The target is the Tir chaperone protein (CesT) family protein from Pseudomonas.

Target sequence: MQSRLKQILQPVFQLMKIDASGLEESPDYVMTLEGGLKVELRESPPDFLTVSCLLPISAERFDDPQTLAILLQTNLLGLDHPPILTGAIVEQRKIMVWARQPFLMLDTHGMKRLFERYVEQAQKTAGWLARPQEPTSPSGPRAGAGFPRGAKRPSPRL

Starting minibinder sequence: GSVNLKYKDKREARRNQGYIERVADRLAEEYDDDDDEDVVVQVFYKRGGRVQINVYRVKKKDIKYKRVSIEPRDEDDDYFDYYR

Structure prediction before any mutation:
């Protein structure tokens, strides 16, 4: 089995200050980062790097159309290149963040930048999914503003 | 510092992840706190149930990740088998 994946990942190992000399060559690695994020780095299809992770999500959030709609918006045309995509695996009820690039396009700078962008995006998405769902917006103010306390109070800003 | 541990096979090493992490923590605790440097922990799961734990001091500005473990995926491990 002759995979170039370990070679392709050398810039990532350098970025992380990892001495990978003890690591066996493989077409597929799982990297666990602090906080428990598990990132698969895989050669699939041949000569392509695929980076992916599965993010936990509560059943309540997975069944919430607003949550899924927001995740879909991250896939719009304004993505930086190469794009980092978010999808839902319905049968497993999990969220996947993934990217794919041919090895040919991954020089040292490109590989480092892809990995940095990927981890940042995956961690932000995981953090967002772990937050409680904010209630949907209250009705706009009407005559009688000053509704009883205990009414919805939007707390997040952004 | 570096420590090498040996288990019967890769599966047993994974079952002992808690102990491996405790060894790494104890190695990291031998370093004094420092304003400019921090301790990095790396765990490599190798063939034959061998595990290498590396712990060393690095300047804080150079650290992206303080703790990383890396393993080749097992052929029988469908951990990421979400397309089958």
């Amino acid at each position: 089995m002759q995979s170039r994946l370990k070679q392709i990942l050398q810039p990532v190992f350098q970025l992380m200050k990892i001495d990978a000399s003890g690591l066996e060559e493989s077409p597929d690695y799982v990297m666990t980062l602090e906080g428990g994020l598990k990132v698969e780095l895989r050669e699939s299809p041949p000569d392509f790097l695929t980076v992916s992770c599965l993010l936990p999500i509560s059943a309540e959030r997975f069944d919430d159309p607003q949550t899924l709609a927001i995740l879909l918006q991250t896939n719009l045309l304004g993505l930086d290149h190469p794009p980092i995509l978010t999808g839902a695996i319905v049968e497993q009820r999990k969220i996947m963040v993934w990217a794919r690039q041919p090895f040919l396009m991954l020089d040292t700078h490109g590989m480092k930048r892809l990995f940095e962008r990927y981890v940042e995006q995956a961690q932000k998405t995981a953090g967002w999914l772990a937050r409680p769902q904010e209630p949907t917006s209250p009705s706009g103010p009407r005559a009688g503003a000053g509704f009883p306390r205990g009414a919805k109070r939007p707390s997040p800003r952004l | 510092g570096s420590v090498n541990l040996k288990y019967k096979d890769k599966r047993e090493a994974r079952r002992n992840q808690g102990y491996i992490e405790r060894v790494a923590d104890r190695l990291a605790e031998e370093y004094d706190d420092d304003d400019d440097e921090d301790v990095v922990v790396q765990v490599f799961y190798k063939r034959g149930g061998r595990v290498q734990i590396n712990v060393y001091r690095v300047k804080k500005k150079d650290i992206k990740y303080k703790r990383v473990s890396i393993e080749p995926r097992d052929e029988d491990d469908d951990y990421f088998d979400y397309y089958r």

All structures and binding outcomes here are computed predictions, and none has been tested experimentally.

## Round 1: position 42

Changing binder glutamine 42 to glutamate is predicted to weaken binding, so the starting design remains the reference. Gln42, in strand 2, hydrogen-bonds to the backbone of target Lys17 and rests against target Ile18. The variant cannot be placed reliably, perhaps because glutamate lacks the amide's hydrogen-bond donor.

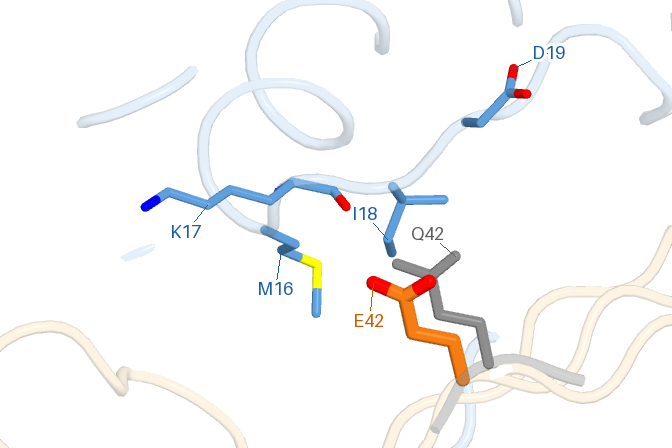
Binder glutamine 42 (gray) to glutamate (orange), with target Met16, Lys17, Ile18 and Asp19 in blue. Here and below, any dashes link polar atoms that lie close in one sampled model; the text goes by what most predictions agree on, which may be fewer bonds.

## Round 2: position 79

Changing binder tyrosine 79 to phenylalanine leaves predicted binding about the same, and the reference stands. This loop residue trades a glancing contact with target Leu54 for packing against target Val30 and Glu40, with no evident benefit.

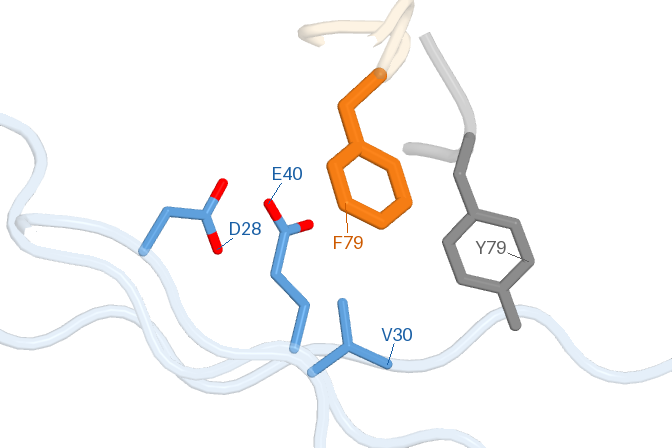
Tyrosine 79 to phenylalanine near target Asp28, Val30 and Glu40, with the old binder overlaid on the new pose.

## Round 3: position 69

The substitution of binder serine 69 to valine is predicted to strengthen binding and enters the reference. Either residue pairs strand 4 with target Thr32 through the backbone. Valine favors extended conformations, so it may steady that pairing.

Elsewhere, binder Lys46 gains a hydrogen bond to the backbone of target Gly22, while binder Ile70 and Pro72 lose their packing with target Phe13 and Tyr29, respectively.

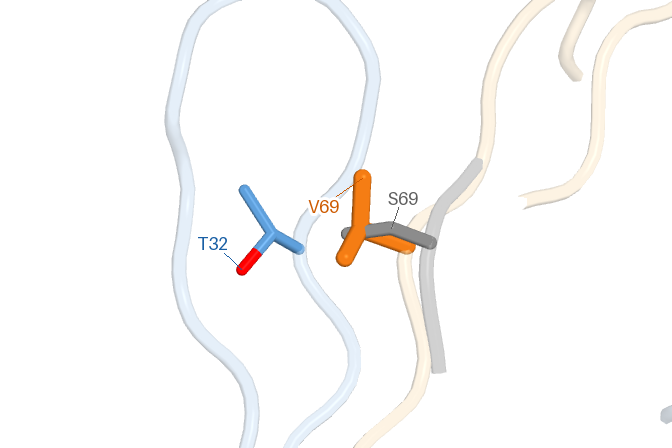
Serine 69 to valine, beside target Thr32.

## Round 4: position 68

For binder valine 68 to glutamine, the predicted effect is strongly negative, and valine stays. Val68, in strand 4, nestles against target Met16, Met31 and Leu33, whereas the variant has no dependable bound arrangement. A longer, polar side chain probably suits this hydrophobic patch poorly.

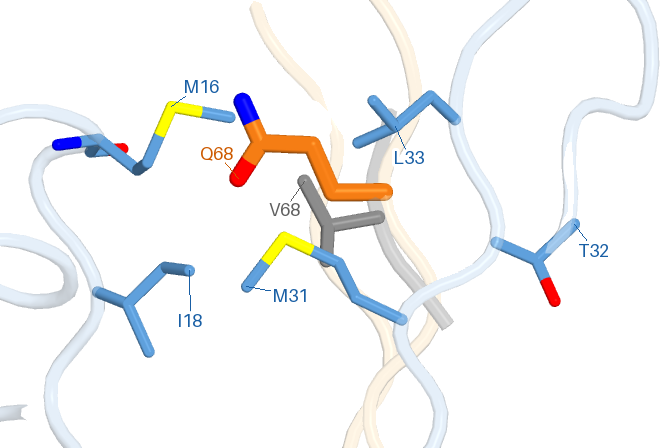
Valine 68 to glutamine, with target Met16, Ile18, Met31 and Leu33.

## Round 5: position 17

Changing binder glutamine 17 to glutamate is predicted to boost binding greatly, and the variant becomes the reference. Neither residue makes a lasting target contact from this site in helix 1. A salt bridge appears between binder Glu71 and target Lys38, which suggests an indirect effect, but the contacts do not readily explain so large a gain.

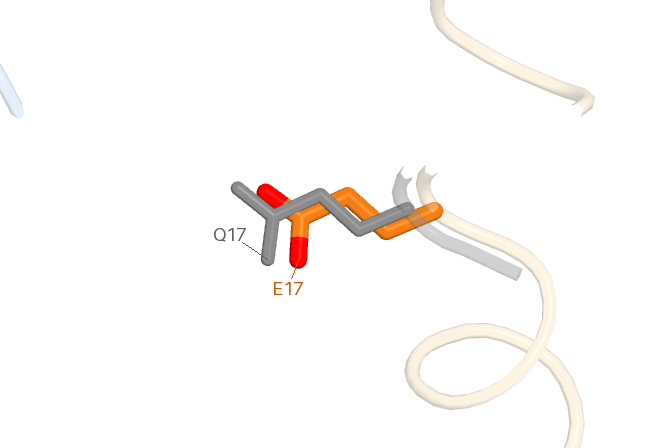
Binder glutamine 17 to glutamate, with no target residue near enough to show.

## Round 6: position 42

The substitution of binder glutamine 42 to valine is predicted to diminish binding and is dropped. Valine still touches target Ile18 but loses the hydrogen bonds to the backbone of target Lys17 and Asp19. Binder Tyr56 also loses its bond to target Lys17. Together with the glutamate result, this suggests that the position needs a side-chain donor.

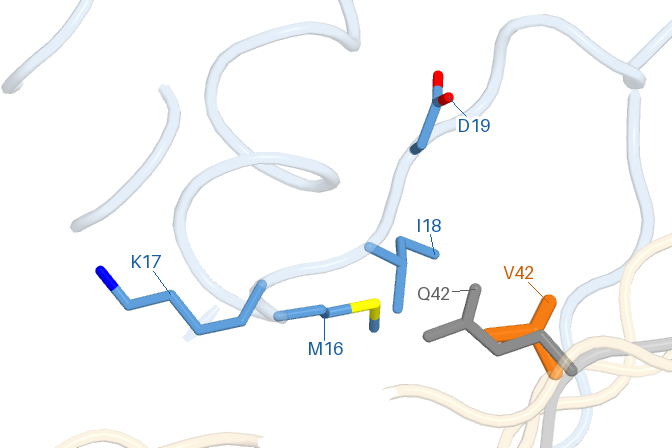
Glutamine 42 to valine, with target Lys17, Ile18 and Asp19.

## Round 7: position 72

The predicted effect of binder proline 72 to serine is positive, and the substitution joins the reference. Pro72, in strand 4, only grazes target Asp28 and Val30, while serine lies against target Glu24 and Tyr29.

The backbone of neighboring binder Arg73 now bonds to target Ser26 and pairs with the backbone of target Asp28. Removing the proline ring may let the strand end settle more favorably, although binder Arg67 loses its pairing with target Glu34 and the salt bridge gained in round 5 disappears.

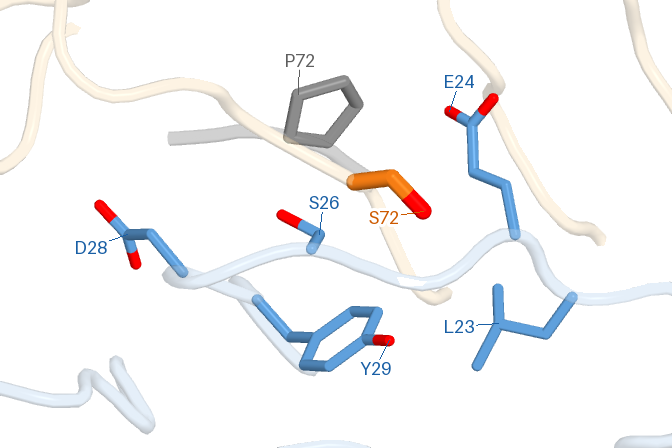
Proline 72 to serine, with target Glu24, Ser26, Asp28 and Tyr29.

## Round 8: position 44

Changing binder phenylalanine 44 to aspartate is predicted to weaken binding, so phenylalanine is retained. From strand 2, its ring covers target Ile18, Gly22 and Leu23, of which aspartate reaches only Leu23. A short, charged side chain likely leaves this nonpolar loop surface poorly covered.

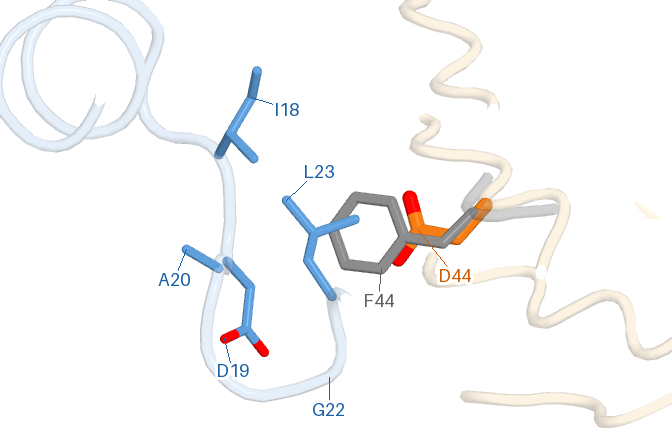
Phenylalanine 44 to aspartate, with target Ile18, Gly22 and Leu23.

## Round 9: position 56

The substitution of binder tyrosine 56 to phenylalanine is predicted to diminish binding sharply and is discarded. Tyr56, in strand 3, hydrogen-bonds to the backbone of target Lys17 and Asp19, whereas phenylalanine merely brushes that lysine. The binder shifts, and its Arg47 loses a salt bridge with target Glu24. The hydroxyl, the only group removed, appears to anchor the binder on this loop.

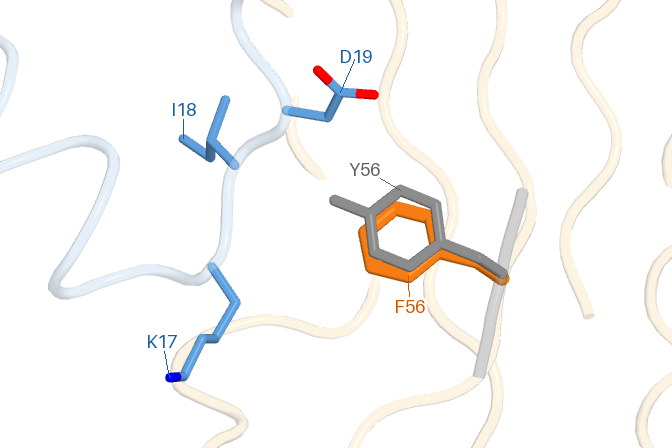
Tyrosine 56 to phenylalanine, with target Lys17, Ile18 and Asp19.

## Round 10: position 80

For binder phenylalanine 80 to glutamate, the predicted effect is roughly neutral, and the reference is unchanged. Phe80 sits in a loop against target Glu40, Ser52, Cys53 and Leu54, while glutamate finds no persistent partner. That packing seems to contribute little.

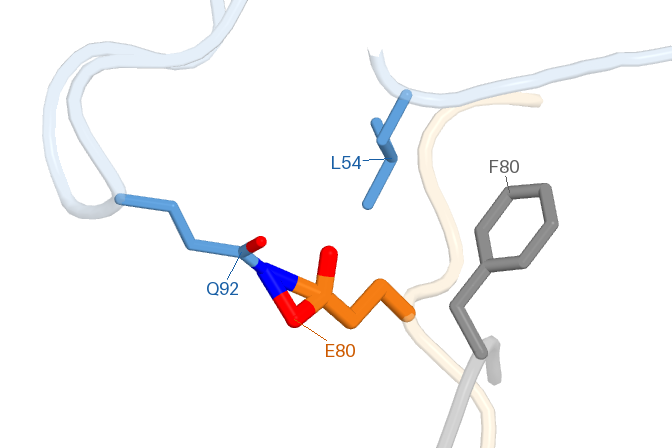
Phenylalanine 80 to glutamate near target Leu54 and Gln92, with the old binder overlaid on the new pose.

## Round 11: position 80

Changing binder phenylalanine 80 to tyrosine makes little difference to predicted binding and is not carried forward. Tyrosine keeps contact with target Glu40 alone, again suggesting that the patch around target Leu54 adds little through this residue.

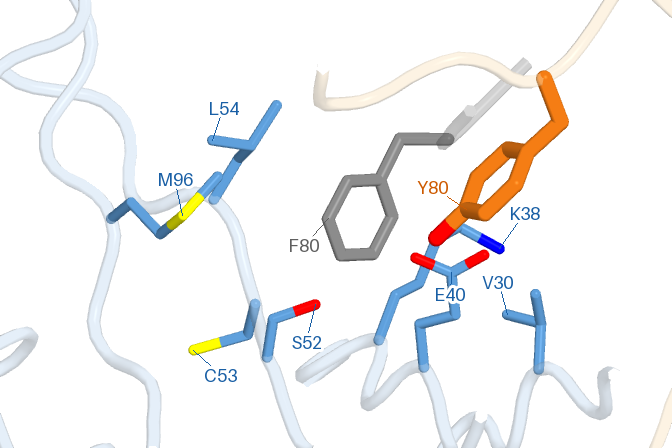
Phenylalanine 80 to tyrosine, with target Glu40, Ser52, Cys53 and Leu54.

## Round 12: position 68

The substitution of binder valine 68 to glycine is predicted to weaken binding severely and is set aside. In the reference, valine contacts target Met16, Ile18, Met31 and Leu33. Without that side chain, the binder's placement becomes uncertain. Glycine probably leaves the hydrophobic site empty and may also loosen the strand.

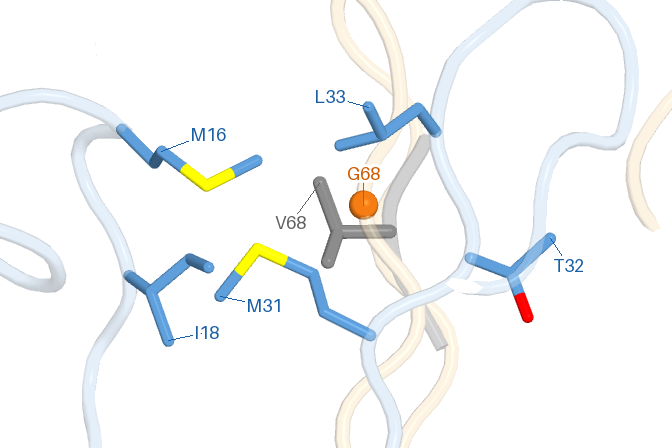
Valine 68 to glycine, with target Met16, Ile18, Met31 and Leu33.

## Round 13: position 71

Changing binder glutamate 71 to arginine has a negative predicted effect, so glutamate stays. Arginine preserves strand 4's backbone pairing with target Val30 and adds packing there, but brings a positive charge close to target Lys38. Repulsion may explain why the binder moves and its Gln42 exchanges bonds to target Lys17 and Asp19 for bonding to target Met16.

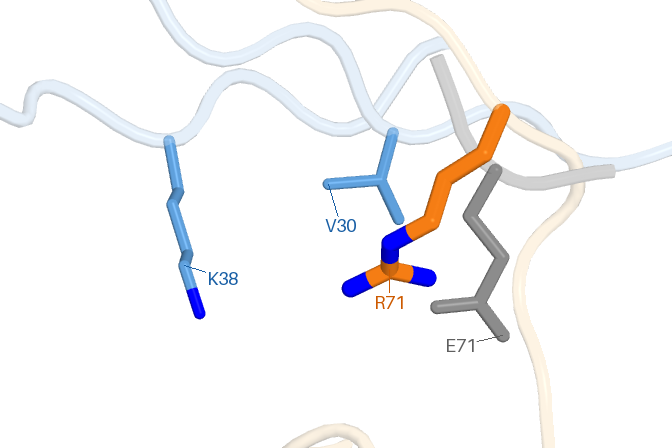
Glutamate 71 to arginine, with target Val30 and Lys38.

## Round 14: position 83

With binder tyrosine 83 to valine, predicted binding is essentially unchanged, and the reference holds. Tyrosine, in the terminal loop, leans on target Leu54, while valine only skims target Met96 and Arg100. The ring appears dispensable, though a new salt bridge between binder Arg73 and target Glu40 could offset its loss.

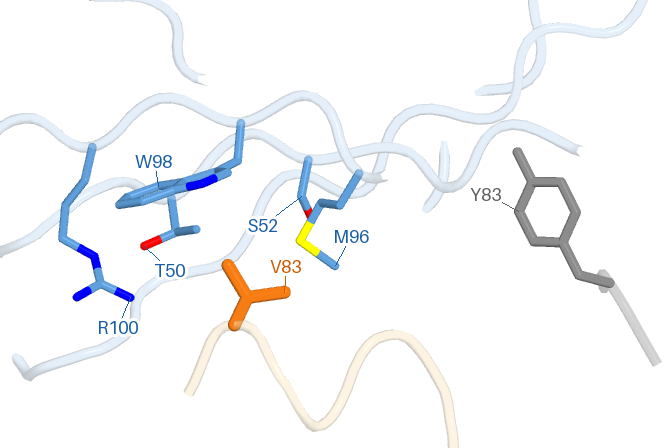
Tyrosine 83 to valine near target Met96, Trp98 and Arg100, with the old binder overlaid on the new pose.

## Round 15: position 79

The predicted effect of binder tyrosine 79 to lysine is negligible, and tyrosine is kept. It lies against target Glu40 in the reference, whereas lysine forms no stable contact despite its complementary charge. As in round 2, the position seems tolerant.

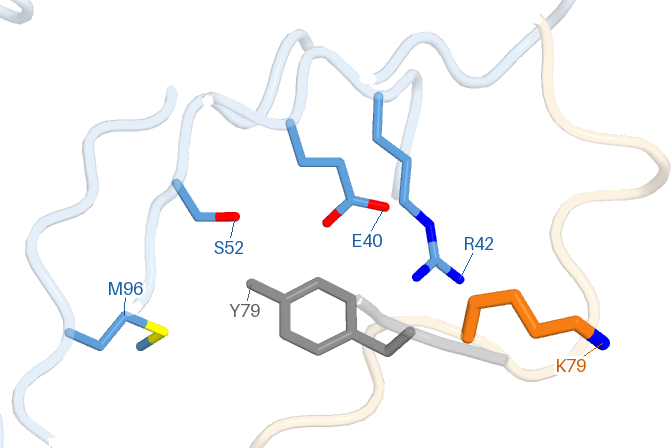
Tyrosine 79 to lysine, with target Glu40, Arg42, Ser52 and Met96.

## Round 16: position 68

Changing binder valine 68 to tyrosine is predicted to diminish binding greatly, leaving the reference in place. Tyrosine still touches target Met16 and Ile18 and hydrogen-bonds to the backbone of the former, but loses target Met31 and Leu33. Binder Gln42 and Tyr56 also lose bonds to target Lys17 and Asp19, respectively. The ring is probably too bulky for the space valine fills.

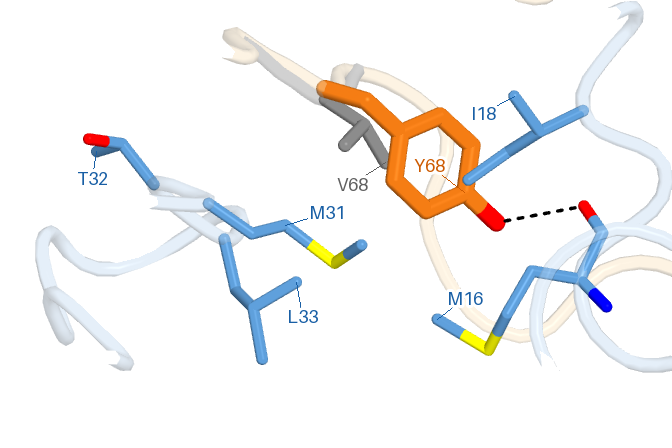
Valine 68 to tyrosine, with target Met16, Ile18, Met31 and Leu33.

## Round 17: position 44

For binder phenylalanine 44 to leucine, the predicted effect is strongly negative, and the substitution is not kept. Leucine holds target Ile18 but loses target Gly22 and Leu23. The binder repositions, and its Lys46, Arg47 and Tyr56 lose hydrogen bonds to the target backbone.

Like aspartate, leucine seems unable to span the surface that the ring covers. Hydrophobicity alone is apparently insufficient here.

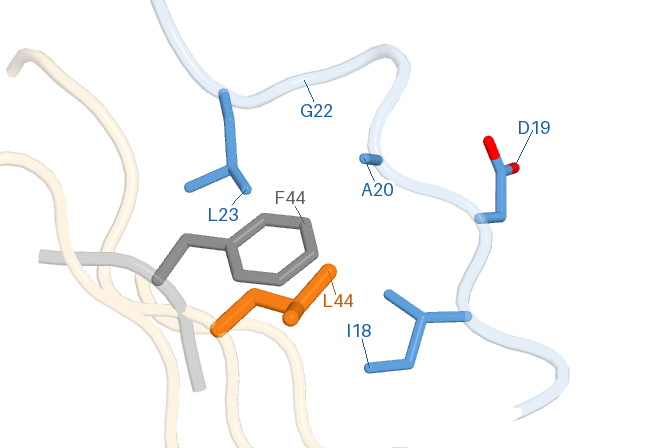
Phenylalanine 44 to leucine, with target Ile18, Gly22 and Leu23.

## Final design

The best design is the reference from round 7, which combines binder serine 69 to valine, glutamine 17 to glutamate and proline 72 to serine. It is predicted to bind far more strongly than the starting design, and its interface is modelled with confidence.

Final sequence: GSVNLKYKDKREARRNEGYIERVADRLAEEYDDDDDEDVVVQVFYKRGGRVQINVYRVKKKDIKYKRVVIESRDEDDDYFDYYR

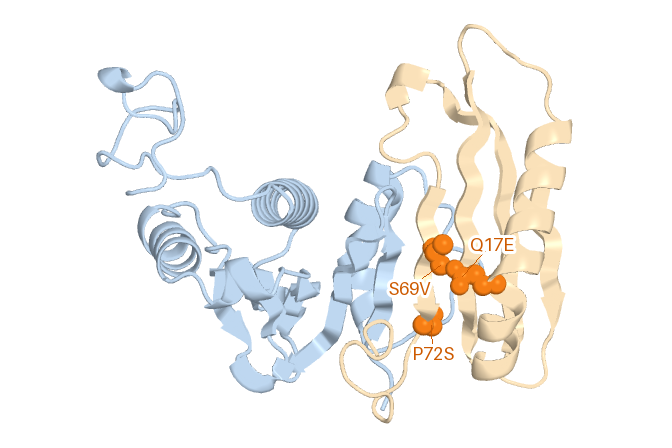
The final complex, with the target pale blue, the binder pale orange and side chains that differ from the start as orange spheres.

## What the target wants from a binder

The predictions favor a binder strand that pairs with the target backbone at Val30 and Thr32. On that strand, position 68 needs a compact hydrophobic side chain, with valine fitting against target Met16, Ile18, Met31 and Leu33. Valine is preferred to serine at binder position 69, serine to proline at 72, and glutamate to arginine at 71.

The target loop from Lys17 to Leu23 is the other main anchor. It favors binder side chains that donate hydrogen bonds to its backbone, as Gln42 and Tyr56 can, and a broad aromatic ring at binder position 44. Glutamate is also favored at binder position 17, for reasons that remain unclear.

The predictions argue against polar, bulky or absent side chains at binder position 68, loss of the donors at 42 and 56, smaller residues at 44, and a positive charge near target Lys38. Binder positions 79, 80 and 83 touch the target, yet the substitutions tried there have little predicted effect.